# Side-chain swaps in a nanobody against a Rhodobacterales ASCH domain protein

Target, an ASCH domain-containing protein from Rhodobacterales: MNDHTENLNDTYPGAGTYCFGESKADSEAQLTLVRAGTKRLDCAALAEFGGDKDALPKVGRCDIATEWNGAPALVTKTTKVEQHRFCDVTWELAMDEGMGNSLADWKAYRSAYFGRNGGFDPEMMLVFERFDVVEDLAGRGITPTKD

Starting nanobody (VHH): QVQLQESGGGLVQAGGSLRLSCAASGNTFSNYIFGWYRQAPGKERELVASILSPILIDYADSVKGRFTISRDNAKNTVYLQMNSLKPEDTAVYYCAARRRKRGKRVRLDGIKFDYWGQGTQVTVSS

Computed backbone of the complex, before any changes:
């Protein structure tokens, strides 16, 4: 390891780490959508957070999205957090998740996702996070750079 | 489920150095965030350092600049290099691990761990 290795926690104080998707393949697909600009919204079931406020995305905070294996991939900055029941979601909201081209596509993806991950109920409460990409870390990986 | 075993503790004079090691066994090493805690007699357990990757690390203010945490995924081992030791660093040091979680934010400062080792004593004499 060389002496000019950056520590992301110093550059982005208070950042949390997180990962998109439910599998390696899903995570890679979602990272591709974020990098292409197609995805700027993500959601999770409110129940997954268990009342742990520190686990939630927070408006104004930078966080580190990782690859499935833990390698830092992106720095995101949360611009909005809102809660909606699954059944109340509109296409105007859901379109920025990048999950297809219609509300039906989004509902098909997310209902199946939640069914595999904790259970699906059309009235379940979801947490939506809107974010900007602050930095794409693809060139860094986990290997220190040399000068 | 990971098992952790610390080593490298001992008695050292103020200003000296020690390197602690933590051997991890069980499930895949890369699935975990690791850290070091310490507990001095009569005091609360204190998070010393935590590490996800070589470029994502947190230190307590009291040890920043003196202690270095690292991980070697090939050897399934976590290290704590402790330099410029002070009598105040005297404590039992515990290696700890937490499984990475998808979707949920996990912050390295104030992280809560699920697995601990048995601890290793570090004593710094004046």
């Amino acid at each position: 390891m060389n002496d000019h290795t950056e520590n992301l926690n110093d550059t982005y104080p208070g950042a949390g780490t997180y990962c998109f998707g439910e599998s390696k393949a899903d995570s890679e697909a979602q990272l591709t959508l974020v990098r292409a600009g197609t995805k700027r919204l993500d959601c999770a079931a409110l129940a997954e957070f268990g009342g742990d406020k520190d686990a939630l995305p927070k408006v104004g905070r930078c966080d580190i999205a990782t690859e499935w294996n833990g390698a830092p991939a992106l720095v995101t900055k949360t611009t909005k957090v809102e809660q909606h029941r699954f059944c109340d979601v509109t296409w105007e909201l859901a379109m920025d998740e990048g999950m297809g081209n219609s509300l039906a596509d989004w509902k098909a993806y997310r209902s199946a996702y939640f069914g595999r991950n904790g259970g699906f109920d059309p009235e379940m409460m979801l947490v939506f996070e809107r974010f900007d990409v602050v930095e794409d870390l693809a060139g860094r990986g986990i290997t220190p750079t040399k000068d | 489920q990971v098992q952790l075993q610390e080593s490298g503790g001992g008695l050292v004079q103020a200003g000296g150095s020690l390197r602690l090691s933590c051997a991890a066994s069980g499930n895949t090493f890369s699935n975990y965030i690791f850290g070091w805690y310490r507990q001095a007699p009569g005091k609360e357990r204190e998070l010393v350092a935590s590490i996800l990757s070589p470029i994502l690390i947190d230190y307590a203010d009291s040890v920043k600049g003196r202690f270095t945490i690292s991980r070697d995924n090939a050897k399934n081992t976590v290290y704590l290099q402790m330099n410029s030791l002070k009598p105040e660093d005297t404590a039992v040091y515990y290696c700890a691990a937490r499984r990475r979680k998808r979707g949920k934010r996990v912050r390295l400062d104030g992280i809560k761990f699920d697995y601990w080792g048995q601890g290793t004593q570090v004593t710094v004499s004046s």

Numbering runs sequentially along each chain, not by an antibody scheme. The binder's CDR2 starts against the target's Asn7–Asn9, Thr17, Ile64 and Pro72. Its very basic CDR3 pairs with the backbone at the target's Thr17 and Cys19, and reaches the Trp68–Gly70 loop, Glu48 and Phe49, and the acidic pair Asp63 and Glu129.

Nothing here is measured: the structures and binding outcomes are all predictions. Each step changes the incumbent, meaning the best design so far, and every swap is in the binder.

## Step 1: Ile55→Arg

For the Ile55→Arg variant, predicted affinity improves. In CDR2, Ile55 lies against the target's Thr5, Leu8 and Pro72. Arginine keeps the Thr5 contact and the backbone hydrogen bond to Leu8, but comes near the target's like-charged Arg140, which hardly explains a gain.

The benefit may lie next door: the binder's Leu52 and Ser53 now engage the target's Gly70, and its Leu56 trades Asn9 for Pro72. Arg55 is carried forward.

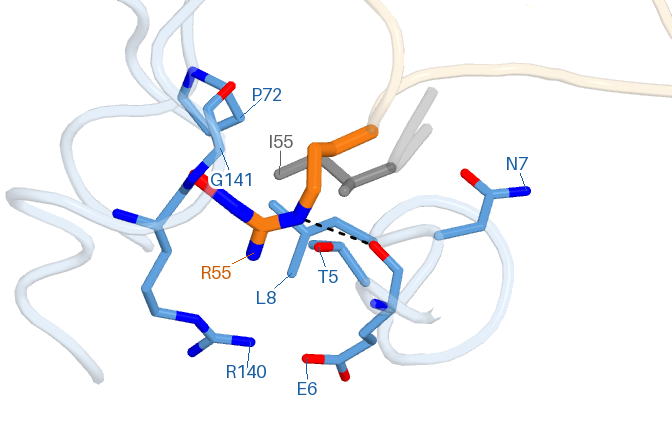
Ile55→Arg near the target's Thr5, Leu8, Pro72 and Arg140, with the old side chain gray, the new one orange and target residues blue. Only one of the repeated predictions is pictured each time, with dashes for its possible hydrogen bonds; some don't hold up in repeat predictions, and the text doesn't count them.

## Step 2: Ile57→Asn and Arg100→Asn

Ile57→Asn with Arg100→Asn is a predicted regression from the incumbent. In CDR2, Asn57 adds a hydrogen bond to the target's Asn7 but loses the backbone bond to Asn9. In CDR3, Asn100 keeps a bond to the target's Thr66, gives up the Trp68 backbone and turns to Thr17 and Tyr18. The binder's Val106 also loses a bond to Thr17.

New polar contacts must repay the cost of shedding water, and these may not. Either swap could be responsible, and both are dropped.

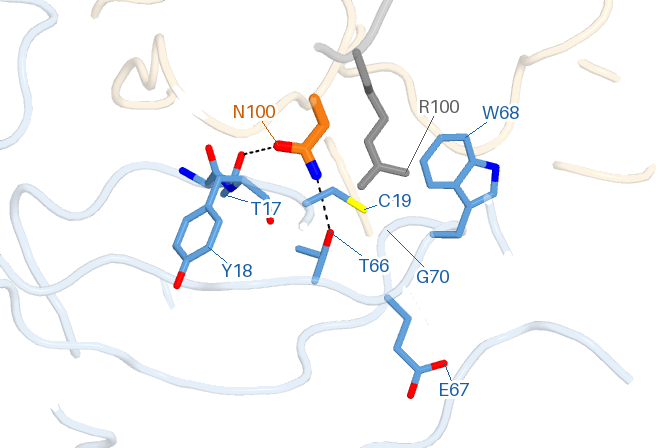
Arg100→Asn among the target's Thr17, Tyr18, Thr66 and Trp68.

## Step 3: Pro54→Arg and Arg55→Gln

The Pro54→Arg, Arg55→Gln variant is predicted to bind about as well as the incumbent. Pro54 has no steady partner, whereas Arg54 reaches the target's Thr5 and Thr145. Gln55 keeps the Leu8 backbone bond and settles against the target's Leu8, Pro72 and Ile142. The added contacts bring no net benefit, so neither swap stays.

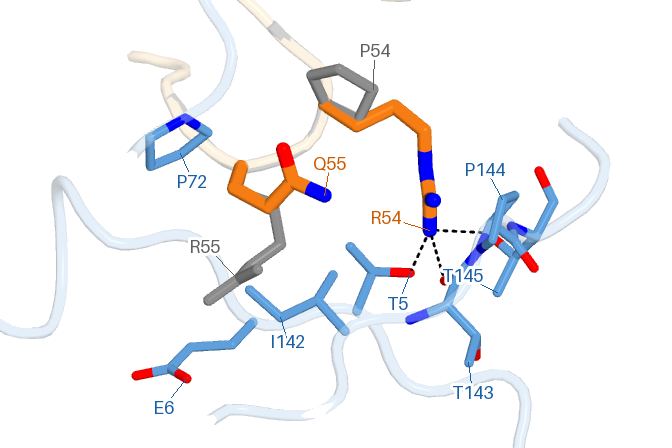
Pro54→Arg and Arg55→Gln beside the target's Thr5, Pro72, Ile142 and Thr145.

## Step 4: Asp58→Phe and Arg105→Lys

Two changes are made, Asp58→Phe and Arg105→Lys, and the predicted outcome is an improvement. At the edge of CDR2, Asp58 hydrogen-bonds to the target's Asn9, which phenylalanine only grazes. In CDR3, Lys105 does what arginine did, lying against the target's Tyr18 and forming salt bridges with Asp63 and Glu129, close to Arg61.

These contacts don't account for the gain. Both swaps join the incumbent.

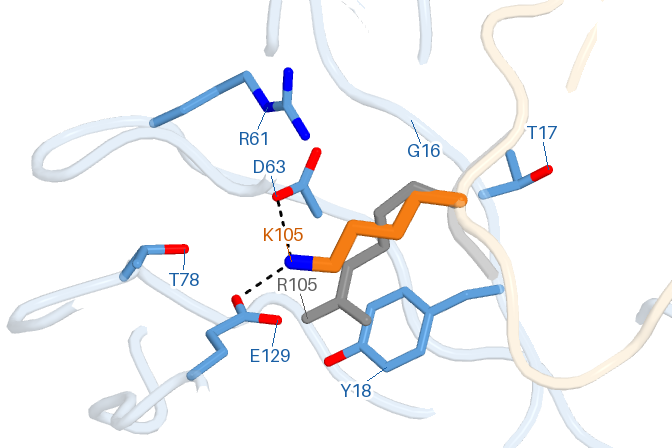
Arg105→Lys with the target's Tyr18, Arg61, Asp63 and Glu129.

## Step 5: Leu56→Pro

With Leu56→Pro in place, predicted binding falls sharply. The binder's Leu56 nestles among the target's Leu8, Thr17, Ile64 and Pro72, a largely nonpolar patch. Proline makes no lasting contact, and the pose shifts.

The binder's Ser53, Arg55 and Ile57 also lose hydrogen bonds, to the target's Gly70, Leu8 and Asn7 respectively. Proline's constrained backbone probably distorts the loop as well as vacating the patch. Leucine stays.

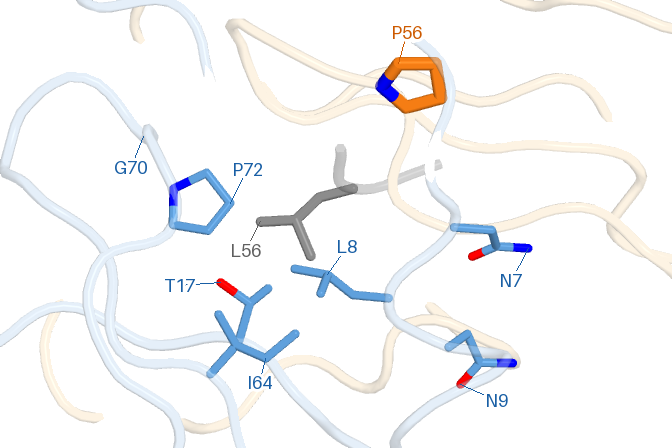
Leu56→Pro facing the target's Leu8, Thr17, Ile64 and Pro72.

## Step 6: Arg100→Thr and Leu108→Arg

For the Arg100→Thr, Leu108→Arg variant, predicted affinity declines steeply. In the incumbent's CDR3, Arg100 hydrogen-bonds to the target's Thr66 and the Trp68 backbone, while Leu108 just brushes Asn9. The variant cannot be placed reliably on the target, so there are no new contacts to interpret and no way to divide the blame. Both swaps are discarded.

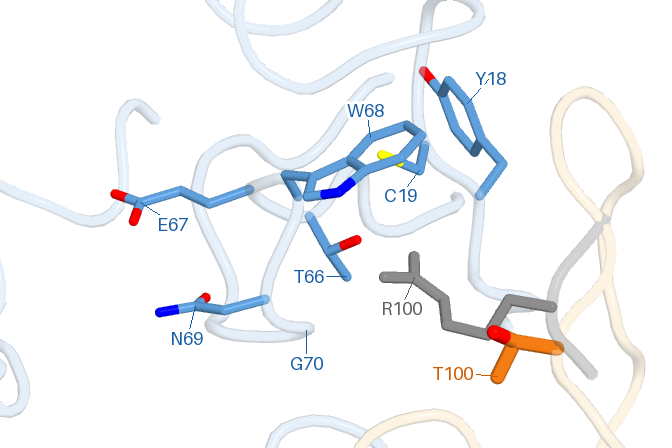
Arg100→Thr shown with the target's Thr66, Trp68 and Gly70.

## Step 7: Leu56→Val

Leu56→Val is a modelled regression from the incumbent. Valine still touches the target's Leu8 and Ile64, but misses Thr17 and Pro72. The binder's Leu52 and Ser53 let go of the target's Gly70, and its Arg100 loses the bond to Thr66. Being hydrophobic seems insufficient here; leucine's extra reach probably matters too, and it is retained.

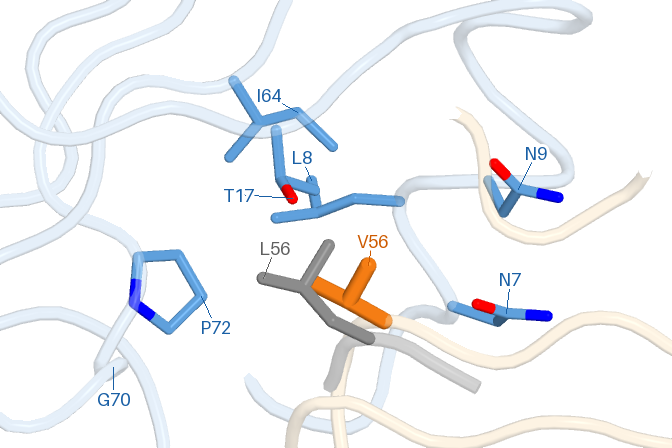
Leu56→Val amid the target's Leu8, Thr17, Ile64 and Pro72.

## Step 8: Arg102→Tyr

The Arg102→Tyr variant is expected to bind about equally well. In CDR3, Arg102 rests on the target's Cys19 and Trp68 and hydrogen-bonds to the backbone of each. Tyrosine keeps the packing without those bonds, so the ring may compensate, or the bonds may be worth little. The incumbent keeps Arg102.

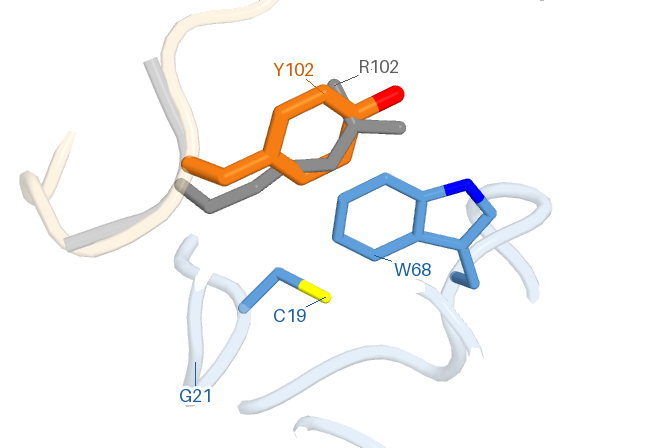
Arg102→Tyr next to the target's Cys19, Gly21 and Trp68.

## Step 9: Arg100→Trp and Lys104→Leu

The binder takes Arg100→Trp and Lys104→Leu, and the computed result is an improvement. Trp100 exchanges arginine's hydrogen bonds for packing along the target's Trp68, Asn69 and Gly70. Lys104 touches only the target's Glu48, while leucine also reaches Phe49. Elsewhere, the binder's Arg107 gains a bond to the target's Gly14 backbone, and its Leu56 and Val106 loosen their hold on Thr17.

Both swaps plausibly bury more nonpolar surface, though their contributions can't be separated. Both are carried forward.

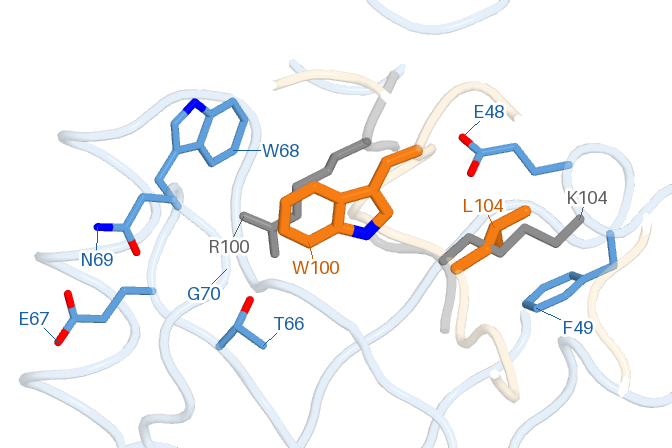
Arg100→Trp and Lys104→Leu with the target's Glu48, Phe49 and Trp68–Gly70 loop.

## Step 10: Leu104→Tyr and Lys105→Arg

With Leu104→Tyr and Lys105→Arg in place, modelled binding falls. Tyr104 keeps the target's Glu48 but leaves Phe49 for Ala44. Arg105 reproduces lysine's contacts, including both salt bridges. That makes the larger, more polar tyrosine the likelier cause, although this pair alone can't establish it. The incumbent stands.

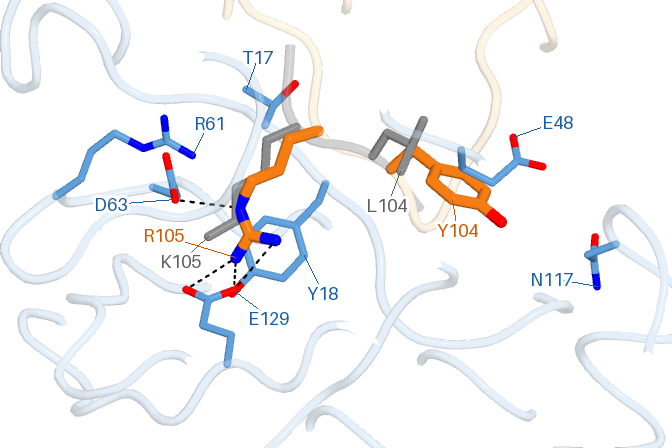
Leu104→Tyr and Lys105→Arg near the target's Tyr18, Glu48, Asp63 and Glu129.

## Step 11: Trp100→Gln and Lys105→Trp

For the Trp100→Gln, Lys105→Trp variant, predicted affinity drops a long way. Gln100 hydrogen-bonds to the target's Thr66 but abandons the packing on Trp68–Gly70. Trp105 contacts the target's Gly16, Tyr18, Ala55 and Arg61, yet a neutral ring cannot form the salt bridges to Asp63 and Glu129. Either loss could be costly, and neither swap is kept.

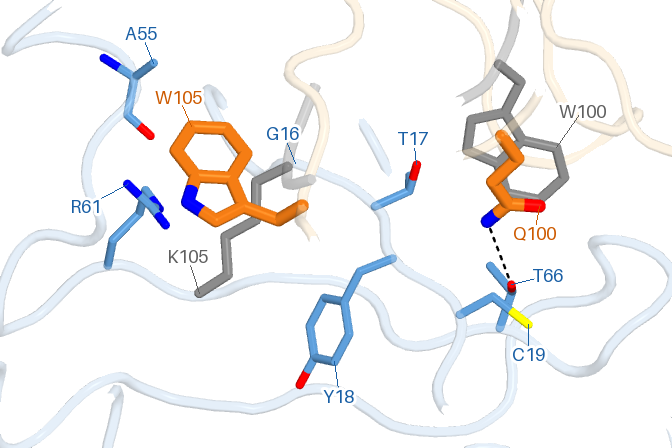
Trp100→Gln and Lys105→Trp with the target's Tyr18, Ala55, Arg61 and Thr66.

## Step 12: Ser53→Gln and Arg107→Val

Ser53→Gln with Arg107→Val gives no predicted change from the incumbent. Gln53 loses serine's bond to the target's Gly70 backbone but lies against Gly70 and Ala71. Val107 loses the bond to the target's Gly14, touches Asp54 and removes a positive charge near Arg61. Gains and losses may cancel, and the incumbent is unchanged.

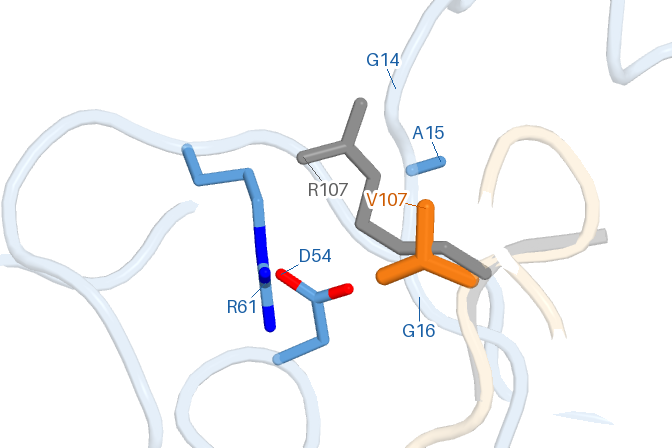
Arg107→Val beside the target's Gly14, Asp54 and Arg61.

## Step 13: Lys105→Arg

The Lys105→Arg variant is predicted to bind about as well as the incumbent. Arginine preserves both salt bridges and adds contacts with the target's Ala55–Pro57, to no net effect. Lysine stays, but either cation seems to serve.

This strengthens the case against Tyr104 in step 10. It also hints that Asp58→Phe mattered more in step 4, although the background was different then.

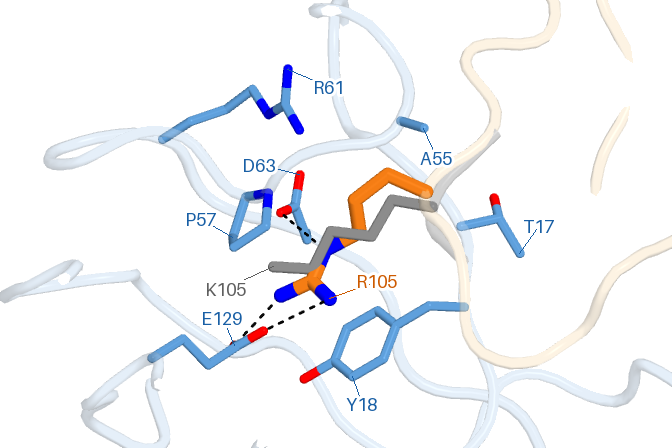
Lys105→Arg among the target's Tyr18, Ala55, Pro57, Asp63 and Glu129.

## Step 14: Arg55→Trp

The change is Arg55→Trp, and predicted binding is essentially unchanged. Tryptophan keeps the backbone bond to the target's Leu8 and the Pro72 contact, and spreads onto Ala71, Ile142 and Pro144. Since glutamine was also tolerated, in a pair, the step 1 gain may owe more to removing β-branched isoleucine than to adding charge. Arg55 remains.

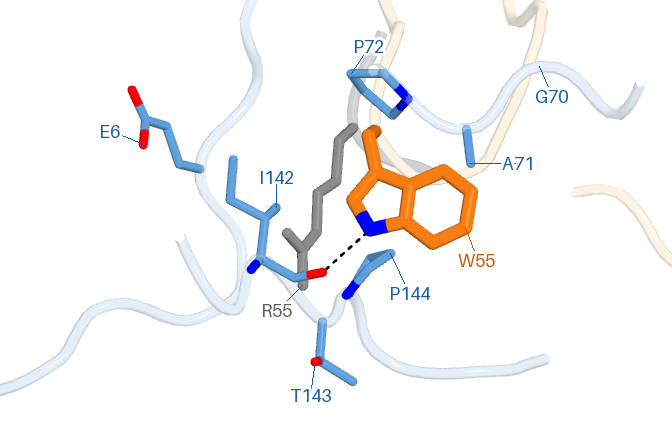
Arg55→Trp against the target's Ala71, Pro72, Ile142 and Pro144.

## Step 15: Leu56→Asn

With Leu56→Asn in place, expected binding falls. Asparagine is close to leucine in size, but it trades packing on the target's Ile64 and Pro72 for hydrogen bonds to Asn9 and Thr17. The binder's Ser53, Ile57 and Trp100 also shed contacts. Polar bonds appear to be a poor substitute on this patch, so leucine is kept.

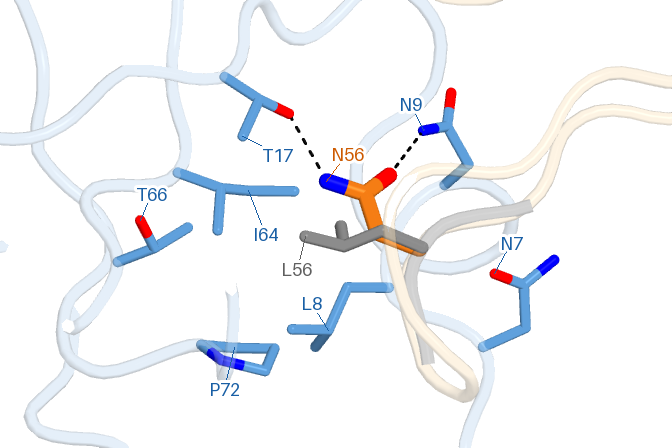
Leu56→Asn with the target's Asn9, Thr17, Ile64 and Pro72.

## The best design and what this target wants

The best design comes from step 9 and carries Ile55→Arg, Asp58→Phe, Arg100→Trp, Lys104→Leu and Arg105→Lys. It is predicted to bind far better than the start, with a confidently modelled interface.

Its sequence: QVQLQESGGGLVQAGGSLRLSCAASGNTFSNYIFGWYRQAPGKERELVASILSPRLIFYADSVKGRFTISRDNAKNTVYLQMNSLKPEDTAVYYCAARRWKRGLKVRLDGIKFDYWGQGTQVTVSS

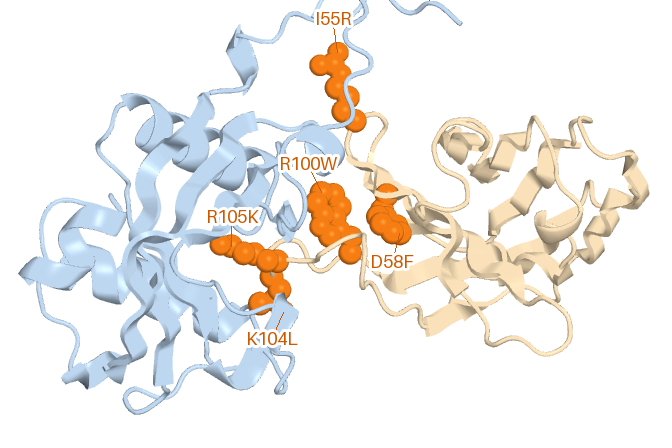
The whole final complex, with the target pale blue, the binder pale orange and side chains that differ from the start as orange spheres.

In CDR2, the predictions favor leucine at binder position 56, against the target's Ile64 and Pro72; shorter, polar and proline replacements all fare worse. Around it, binder residues 55 and 57 make backbone bonds to the target's Asn7–Asn9. Position 55 accepts varied side chains, with arginine preferred to isoleucine. Phe58 belongs to a favored pair, for unclear reasons.

In CDR3, they favor Trp100 on the target's Trp68–Gly70 loop together with Leu104 on Glu48 and Phe49, plus lysine or arginine at 105 for Asp63 and Glu129. The binder's Val106 pairs with the backbone of the target's Thr17, while position 102 accepts arginine or tyrosine.

The predictions argue against disturbing Leu56 and, on evidence from paired swaps only, against smaller polar residues at 100, tyrosine at 104 and losing the charge at 105. Extra contacts with the target's Ile142–Thr145 tail bring no predicted gain.